# A minibinder at the tryptophan site of a PEGA domain-containing protein

A tryptophan in a loop marks this site on a PEGA domain-containing protein from Alcaligenaceae. Its broad indole ring is accompanied by prolines, an isoleucine and a few charged side chains. All structures and binding outcomes described here are computed predictions, not measurements.

Target: MAPQEEAPKPKPVPVLVRLDIRPWGEVWINGVARGISPPVKELRLIPGKYQVLLRNADLPPYRATLEVKPGKPAVISHAFQ

Starting minibinder, 67 residues: SYEDEQDAIRFLKQLLAALRRGNLRRARIYYRILRAHLEDAELSRRFRRRLERALRRARREMERMAQ

The two are predicted to dock like this:
Amino acid sequence: MAPQEEAPKPKPVPVLVRLDIRPWGEVWINGVARGISPPVKELRLIPGKYQVLLRNADLPPYRATLEVKPGKPAVISHAFQ
Amino acid sequence: SYEDEQDAIRFLKQLLAALRRGNLRRARIYYRILRAHLEDAELSRRFRRRLERALRRARREMERMAQ
């Protein structure tokens, strides 16, 4: 039978993360800019924990932790004001 | 899509309002959002052309405001 000594670990598969930000927001994930939603409607993130920052001009920013689990689509949802 | 175009219309109204008020900072924000719609949103060919023309006019106005 095949050797079992060092089975390769599965490579992480990106998971769909939908964006529902109203009326709009700049999206930052772990300090990296990912665009403006709308029009950006989704991100693809490998499983893990992420620090989410949403900004809308001078309004108070929104901060949250997002956990992305393998094969489980997620949503980032926020309404400013 | 209809939703994308409705979003763009709302942002364009905000851009134009900012220009009327002389608020260059807000005008630049909405201009950037609308440029992003040209790149990433699903827009009909006719709507895209109309939006591009509107943004060219807005850019000229913002340039005048900045000197």

Initially, binder Phe11, Ile29 and Ile33 surround target Trp24, while binder Ala36, His37 and Asp40 lie against target Pro39. Binder Asp4, Arg25 and Arg32 form salt bridges with target Lys41, Asp58 and Glu26, respectively. Asp4 and Phe11 belong to the binder's first helix, and its other contact residues to the second. Each round modifies the template, the best design so far, and substitutions are carried forward only when the variant improves on it.

## Round 1: Y30F/A36M

Our model suggests that Y30F/A36M greatly hinders recognition of the target. In the template, binder Tyr30 grazes target Trp24 and binder Ala36 rests on target Pro39; the variant cannot be placed with confidence. Methionine may crowd the proline, although loss of the tyrosine hydroxyl could also contribute.

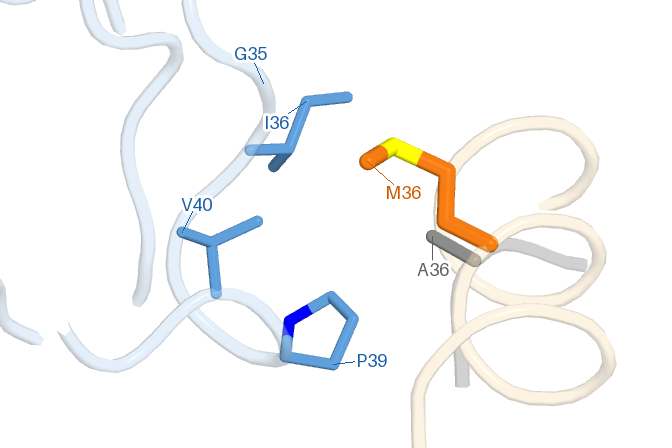
A36M near target Ile36, Pro39 and Val40, with the old side chain gray, the new one orange and target residues blue. Here and below, any dashes link polar atoms that lie close in one sampled model; some don't hold up in repeat predictions, and the text doesn't count them.

## Round 2: I29F/R32I

The I29F/R32I mutant is classified as strongly affinity-reducing in the prediction. Binder Ile29 normally meets target Trp24, while binder Arg32 lies across target Ile36 and pairs with Glu26. No reliable binding mode emerges. Isoleucine cannot supply that salt bridge, and a rigid phenyl ring may fit poorly beside the indole.

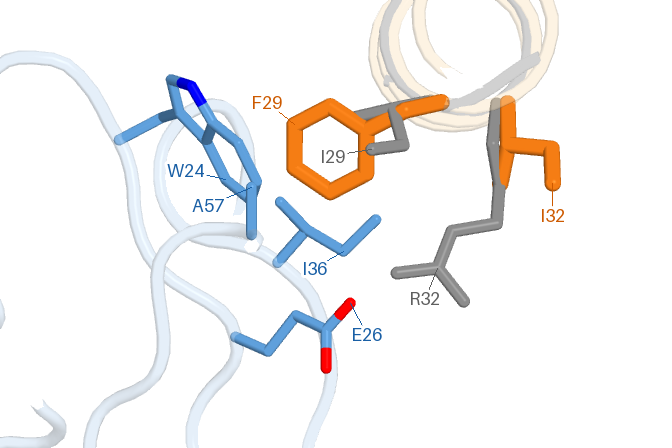
I29F/R32I superimposed on the template's pose, with target Trp24, Glu26, Ile36 and Ala57.

## Round 3: D40S/A41R

By the model's reckoning, the D40S/A41R variant is a much weaker binder than the template. Binder Asp40, ending the second helix, contacts target Pro39, which Ala41 in the following binder loop only brushes. The variant's placement is uncertain, but exchanging negative charge for positive may be unwelcome near target Lys41.

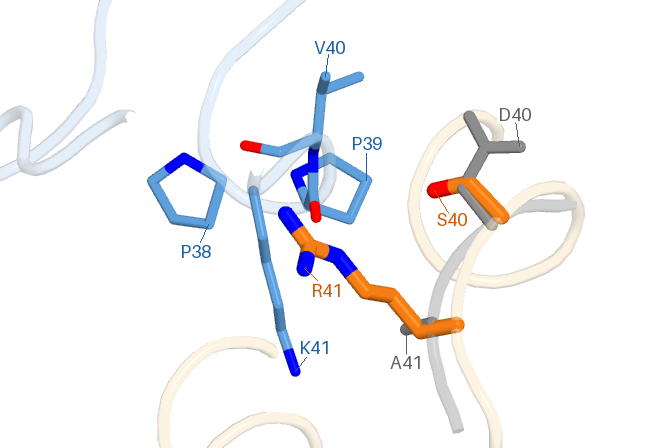
D40S/A41R overlaid on the template's pose, beside target Pro38, Pro39, Val40 and Lys41.

## Round 4: D4E/I33E

D4E/I33E is predicted to be highly unfavorable for binding, and yields no well-defined complex. Glutamate at binder position 4 preserves the charge that pairs with target Lys41. At binder position 33, it puts a carboxylate where isoleucine meets target Trp24 and Ile36. The cost of burying that charge seems the likelier cause.

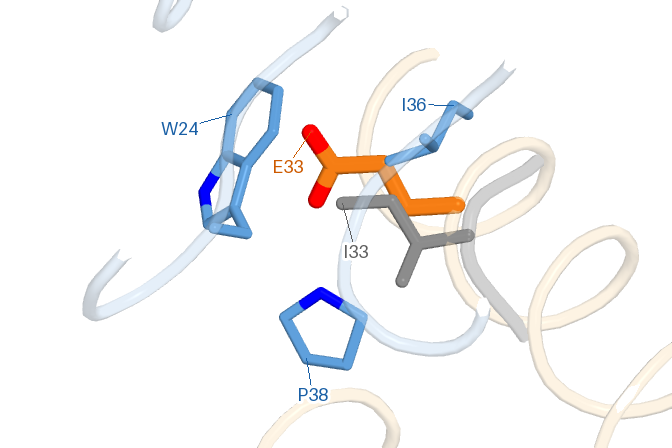
I33E superimposed on the template's pose, facing target Trp24, Ile36 and Pro38.

## Round 5: I33V/H37F

The I33V/H37F variant's modelled binding far outperforms the template's. Binder Val33 keeps isoleucine's contacts with target Trp24 and Ile36, while binder Phe37 covers target Pro38 as well as histidine's partner, Pro39. Elsewhere, binder Phe11 reaches target Pro23, and binder Tyr30 settles against target Trp24 with a hydrogen bond.

Aromatic faces pair well with proline rings, and the smaller valine may let the helix sit closer, although the two effects cannot be separated here. This variant becomes the template.

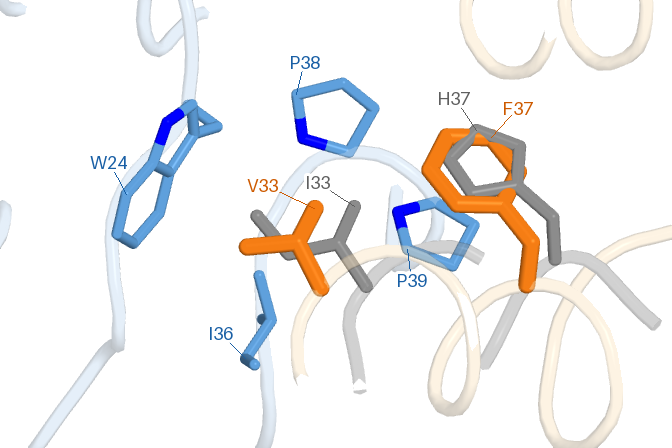
I33V/H37F with target Trp24, Ile36, Pro38 and Pro39.

## Round 6: R35Q/A41G

With R35Q/A41G, the binder is expected to bind more strongly than the template. Neither arginine nor glutamine at binder position 35 engages the target steadily, and binder Gly41 only skims target Pro39, where alanine makes firmer contact. Binder Tyr30 loses its packing and hydrogen bond to target Trp24, and binder Asp40 leaves target Pro39. These contacts do not explain the gain. Both substitutions join the template.

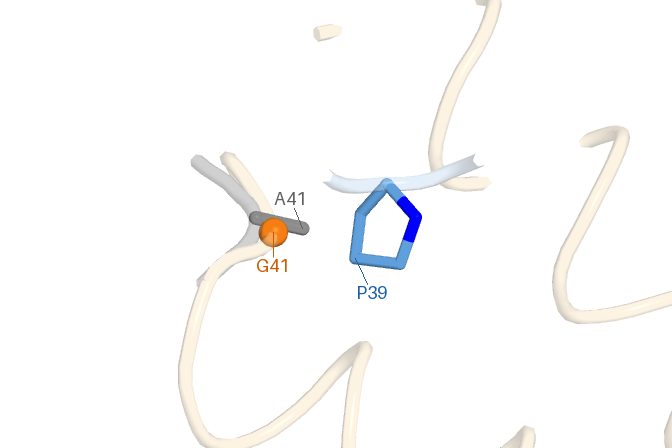
A41G beside target Pro39.

## Round 7: F11Q/A36I

Our model suggests that F11Q/A36I severely impairs recognition. In the template, binder Phe11 spans target Pro23, Trp24 and Pro38, and binder Ala36 nestles against target Ile36 and Pro39. The variant finds no dependable orientation. Polar glutamine is probably a poor replacement for the ring, and a branched side chain may overfill alanine's space.

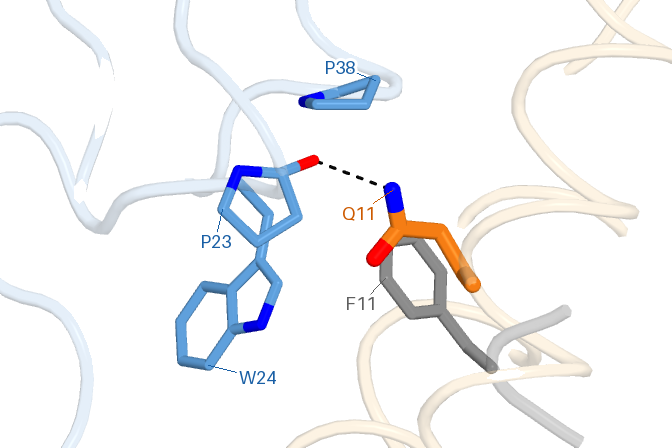
F11Q with target Pro23, Trp24 and Pro38.

## Round 8: F11I/Y30R

The prediction classes F11I/Y30R as sharply affinity-reducing. Binder Ile11 retains none of phenylalanine's steady contacts, and binder Arg30 finds no lasting partner in place of tyrosine's glancing touch on target Trp24. Binder Val33 gains contact with target Ile36, but the bridge from binder Arg32 to target Glu26 breaks. Hydrophobicity alone may be insufficient at position 11 without a ring's reach.

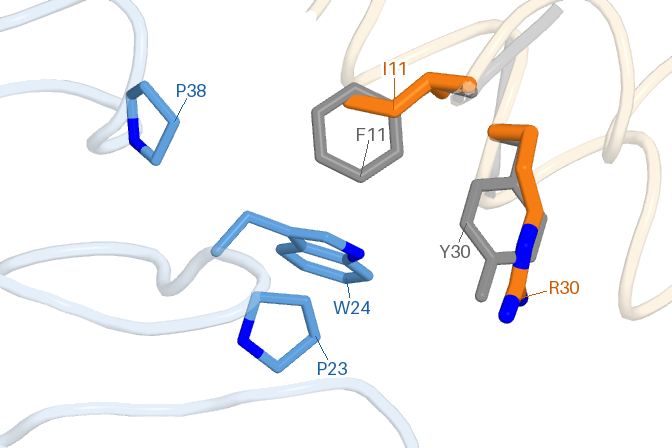
F11I/Y30R with target Pro23, Trp24 and Pro38.

## Round 9: D4Q/R32M

By the model's reckoning, D4Q/R32M makes a far weaker binder than the template. Binder position 4 trades its salt bridge with target Lys41 for a hydrogen bond to the backbone of target Pro39. Binder Met32 touches target Trp24 and Ile36 but cannot replace arginine's pairing with target Glu26. These contacts, even with binder Asp7 now against target Pro38, apparently fail to repay the lost charge pairs.

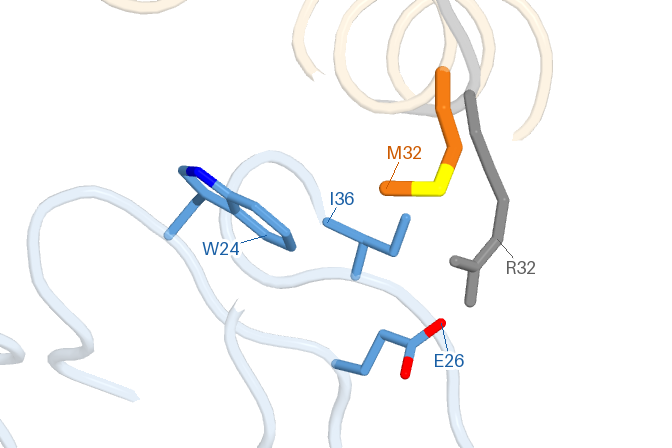
R32M among target Trp24, Glu26 and Ile36.

## Round 10: D7Q/F11K

D7Q/F11K is computed to be very unfavorable for binding. On the binder's first helix, Gln7 meets target Pro38 more fully than aspartate does. Binder Lys11, however, keeps only target Trp24, giving up Pro23 and Pro38. A flexible, charged chain probably covers this nonpolar patch less well than phenylalanine.

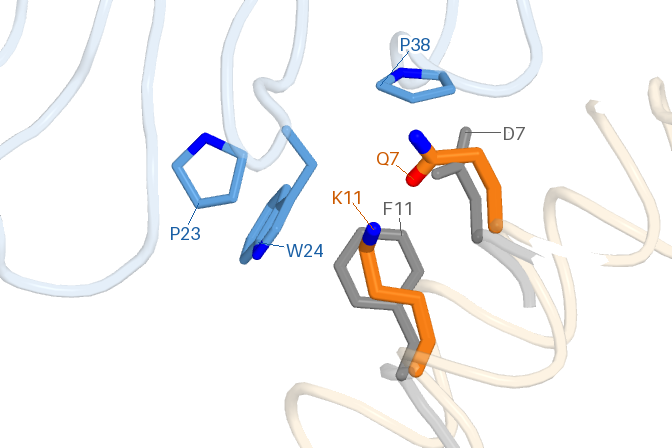
D7Q/F11K beside target Pro23, Trp24 and Pro38.

## Round 11: F11V/D40M

In predicted binding, F11V/D40M underperforms the template by a wide margin, and no convincing complex forms. Valine at binder position 11 is probably too short to span the target's tryptophan and prolines. Methionine also replaces binder Asp40, which now rests on target Val40, so either substitution could contribute.

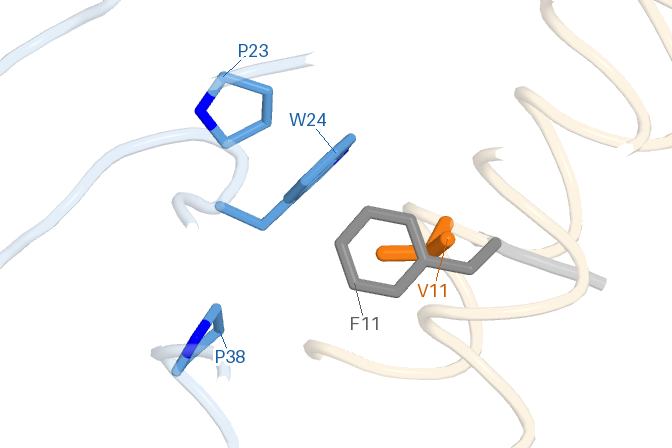
F11V with target Pro23, Trp24 and Pro38.

## Round 12: Y31D/E39R

The binder carrying Y31D/E39R is predicted to bind more strongly than the template. Both positions lie on its second helix, without sustained target contact before or after, and binder Arg32 loses its packing against target Ile36. The contacts offer no explanation; altered charge pairing within the helix is one possibility. Both substitutions are carried forward.

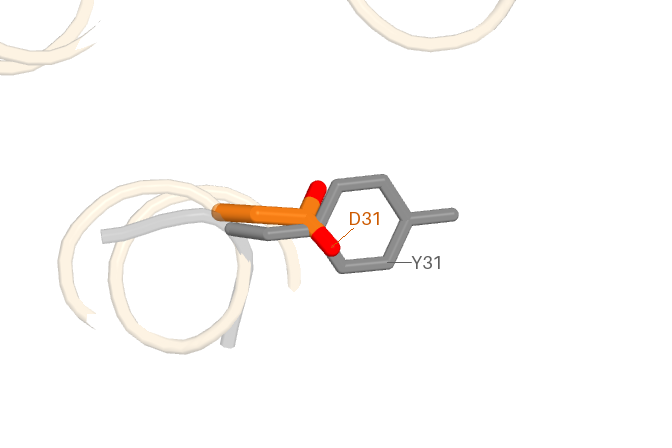
Y31D on the binder, with no target residue near enough to be drawn.

## Round 13: V33I/D40Y

Our model suggests that V33I/D40Y greatly weakens recognition. Binder Ile33 adds target Ile36 to valine's contact with target Trp24, while binder Tyr40 only grazes target Pro39 and Val40, loosening aspartate's contact with the latter. Binder Arg32 regains target Ile36, but binder Ala36 loses it, and binder Ile29 parts from target Ala57. The larger side chains may shift the helix out of its preferred seat.

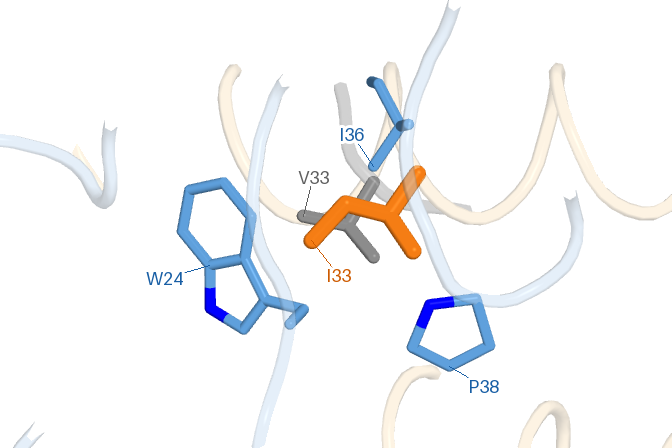
V33I with target Trp24, Ile36 and Pro38.

## Round 14: R25H/I29L

The computed classification for R25H/I29L is affinity-reducing. Binder Leu29 preserves isoleucine's contacts with target Trp24 and Ala57, and binder Phe11 picks up target Pro23. Binder His25, shorter than arginine and mostly uncharged, scarcely reaches target Asp58. The missing salt bridge is the more plausible cause.

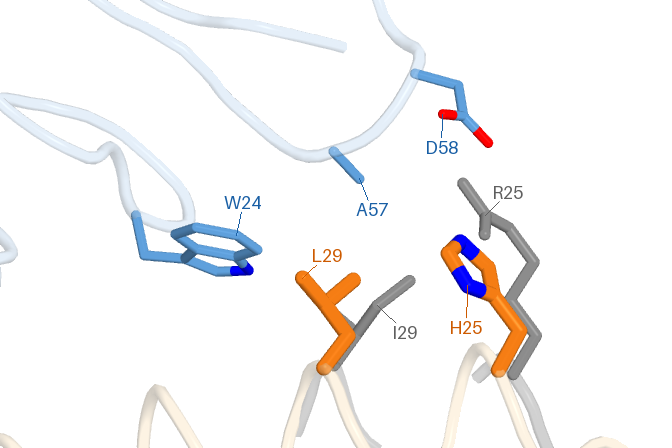
R25H/I29L beside target Trp24, Ala57 and Asp58.

## Round 15: R25K/A36V

By the model's reckoning, the R25K/A36V variant binds far more weakly than the template, and its position on the target is unresolved. Lysine keeps the charge of binder Arg25 but lacks its forked guanidinium for pairing with target Asp58. Valine enlarges binder Ala36 where it meets target Ile36 and Pro39, again suggesting crowding.

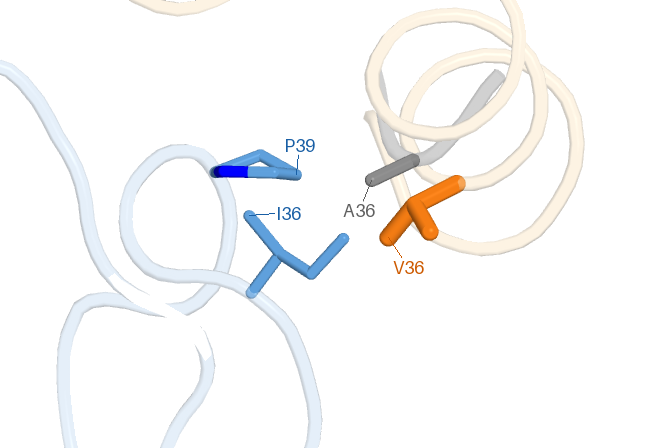
Binder substitution A36V with target Ile36 and Pro39.

## Round 16: I29F/F37W

I29F/F37W is predicted to be strongly unfavorable for binding. In the template, binder Ile29 fits against target Trp24 and Ala57, and binder Phe37 against target Pro38 and Pro39. The variant gives no trustworthy arrangement, perhaps because one or both larger side chains exceed the available room.

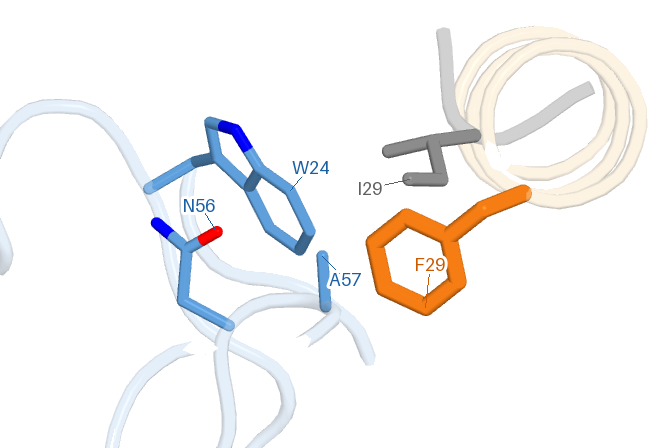
I29F with target Trp24, Asn56 and Ala57.

## The resulting design: Y31D/I33V/R35Q/H37F/E39R/A41G

The best design is the round 12 variant, which includes the substitutions of rounds 5 and 6. Its interface is confidently modelled, and it is predicted to bind far better than the starting minibinder.

Final sequence: SYEDEQDAIRFLKQLLAALRRGNLRRARIYDRVLQAFLRDGELSRRFRRRLERALRRARREMERMAQ

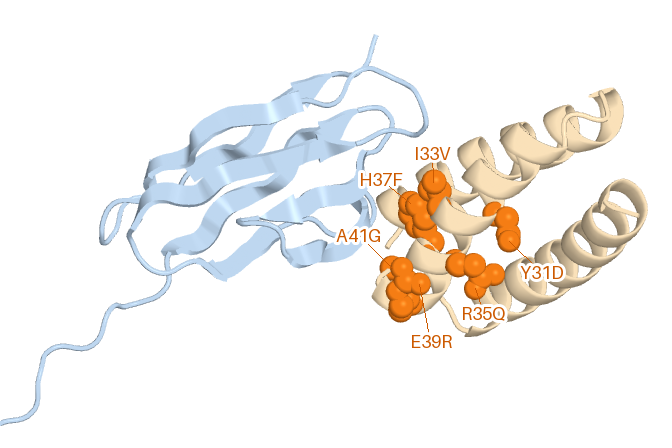
The whole final complex, with the target pale blue, the binder pale orange and side chains that differ from the start as orange spheres.

## What this target wants from a binder

The predictions favor a closely fitted nonpolar center. Binder Phe11, Ile29 and Val33 gather around target Trp24, binder Phe37 covers target Pro38 and Pro39, and the small binder Ala36 sits against target Ile36 and Pro39. Around this center they favor complementary charges: binder Asp4 for target Lys41, binder Arg25 for target Asp58, and binder Arg32 for target Glu26. Binder Asp40 completes the edge against target Val40. Positions without steady contact also merit exploration, since changes there can improve predicted binding.

The predictions disfavor removing the ring at binder position 11, placing charge at 33, enlarging 36, introducing phenylalanine at 29 or tryptophan at 37, replacing Asp40, and sacrificing salt bridges. Because every substitution is tested with a partner, these preferences remain inferences, best supported at positions 11 and 36, where several different replacements all accompany large predicted losses.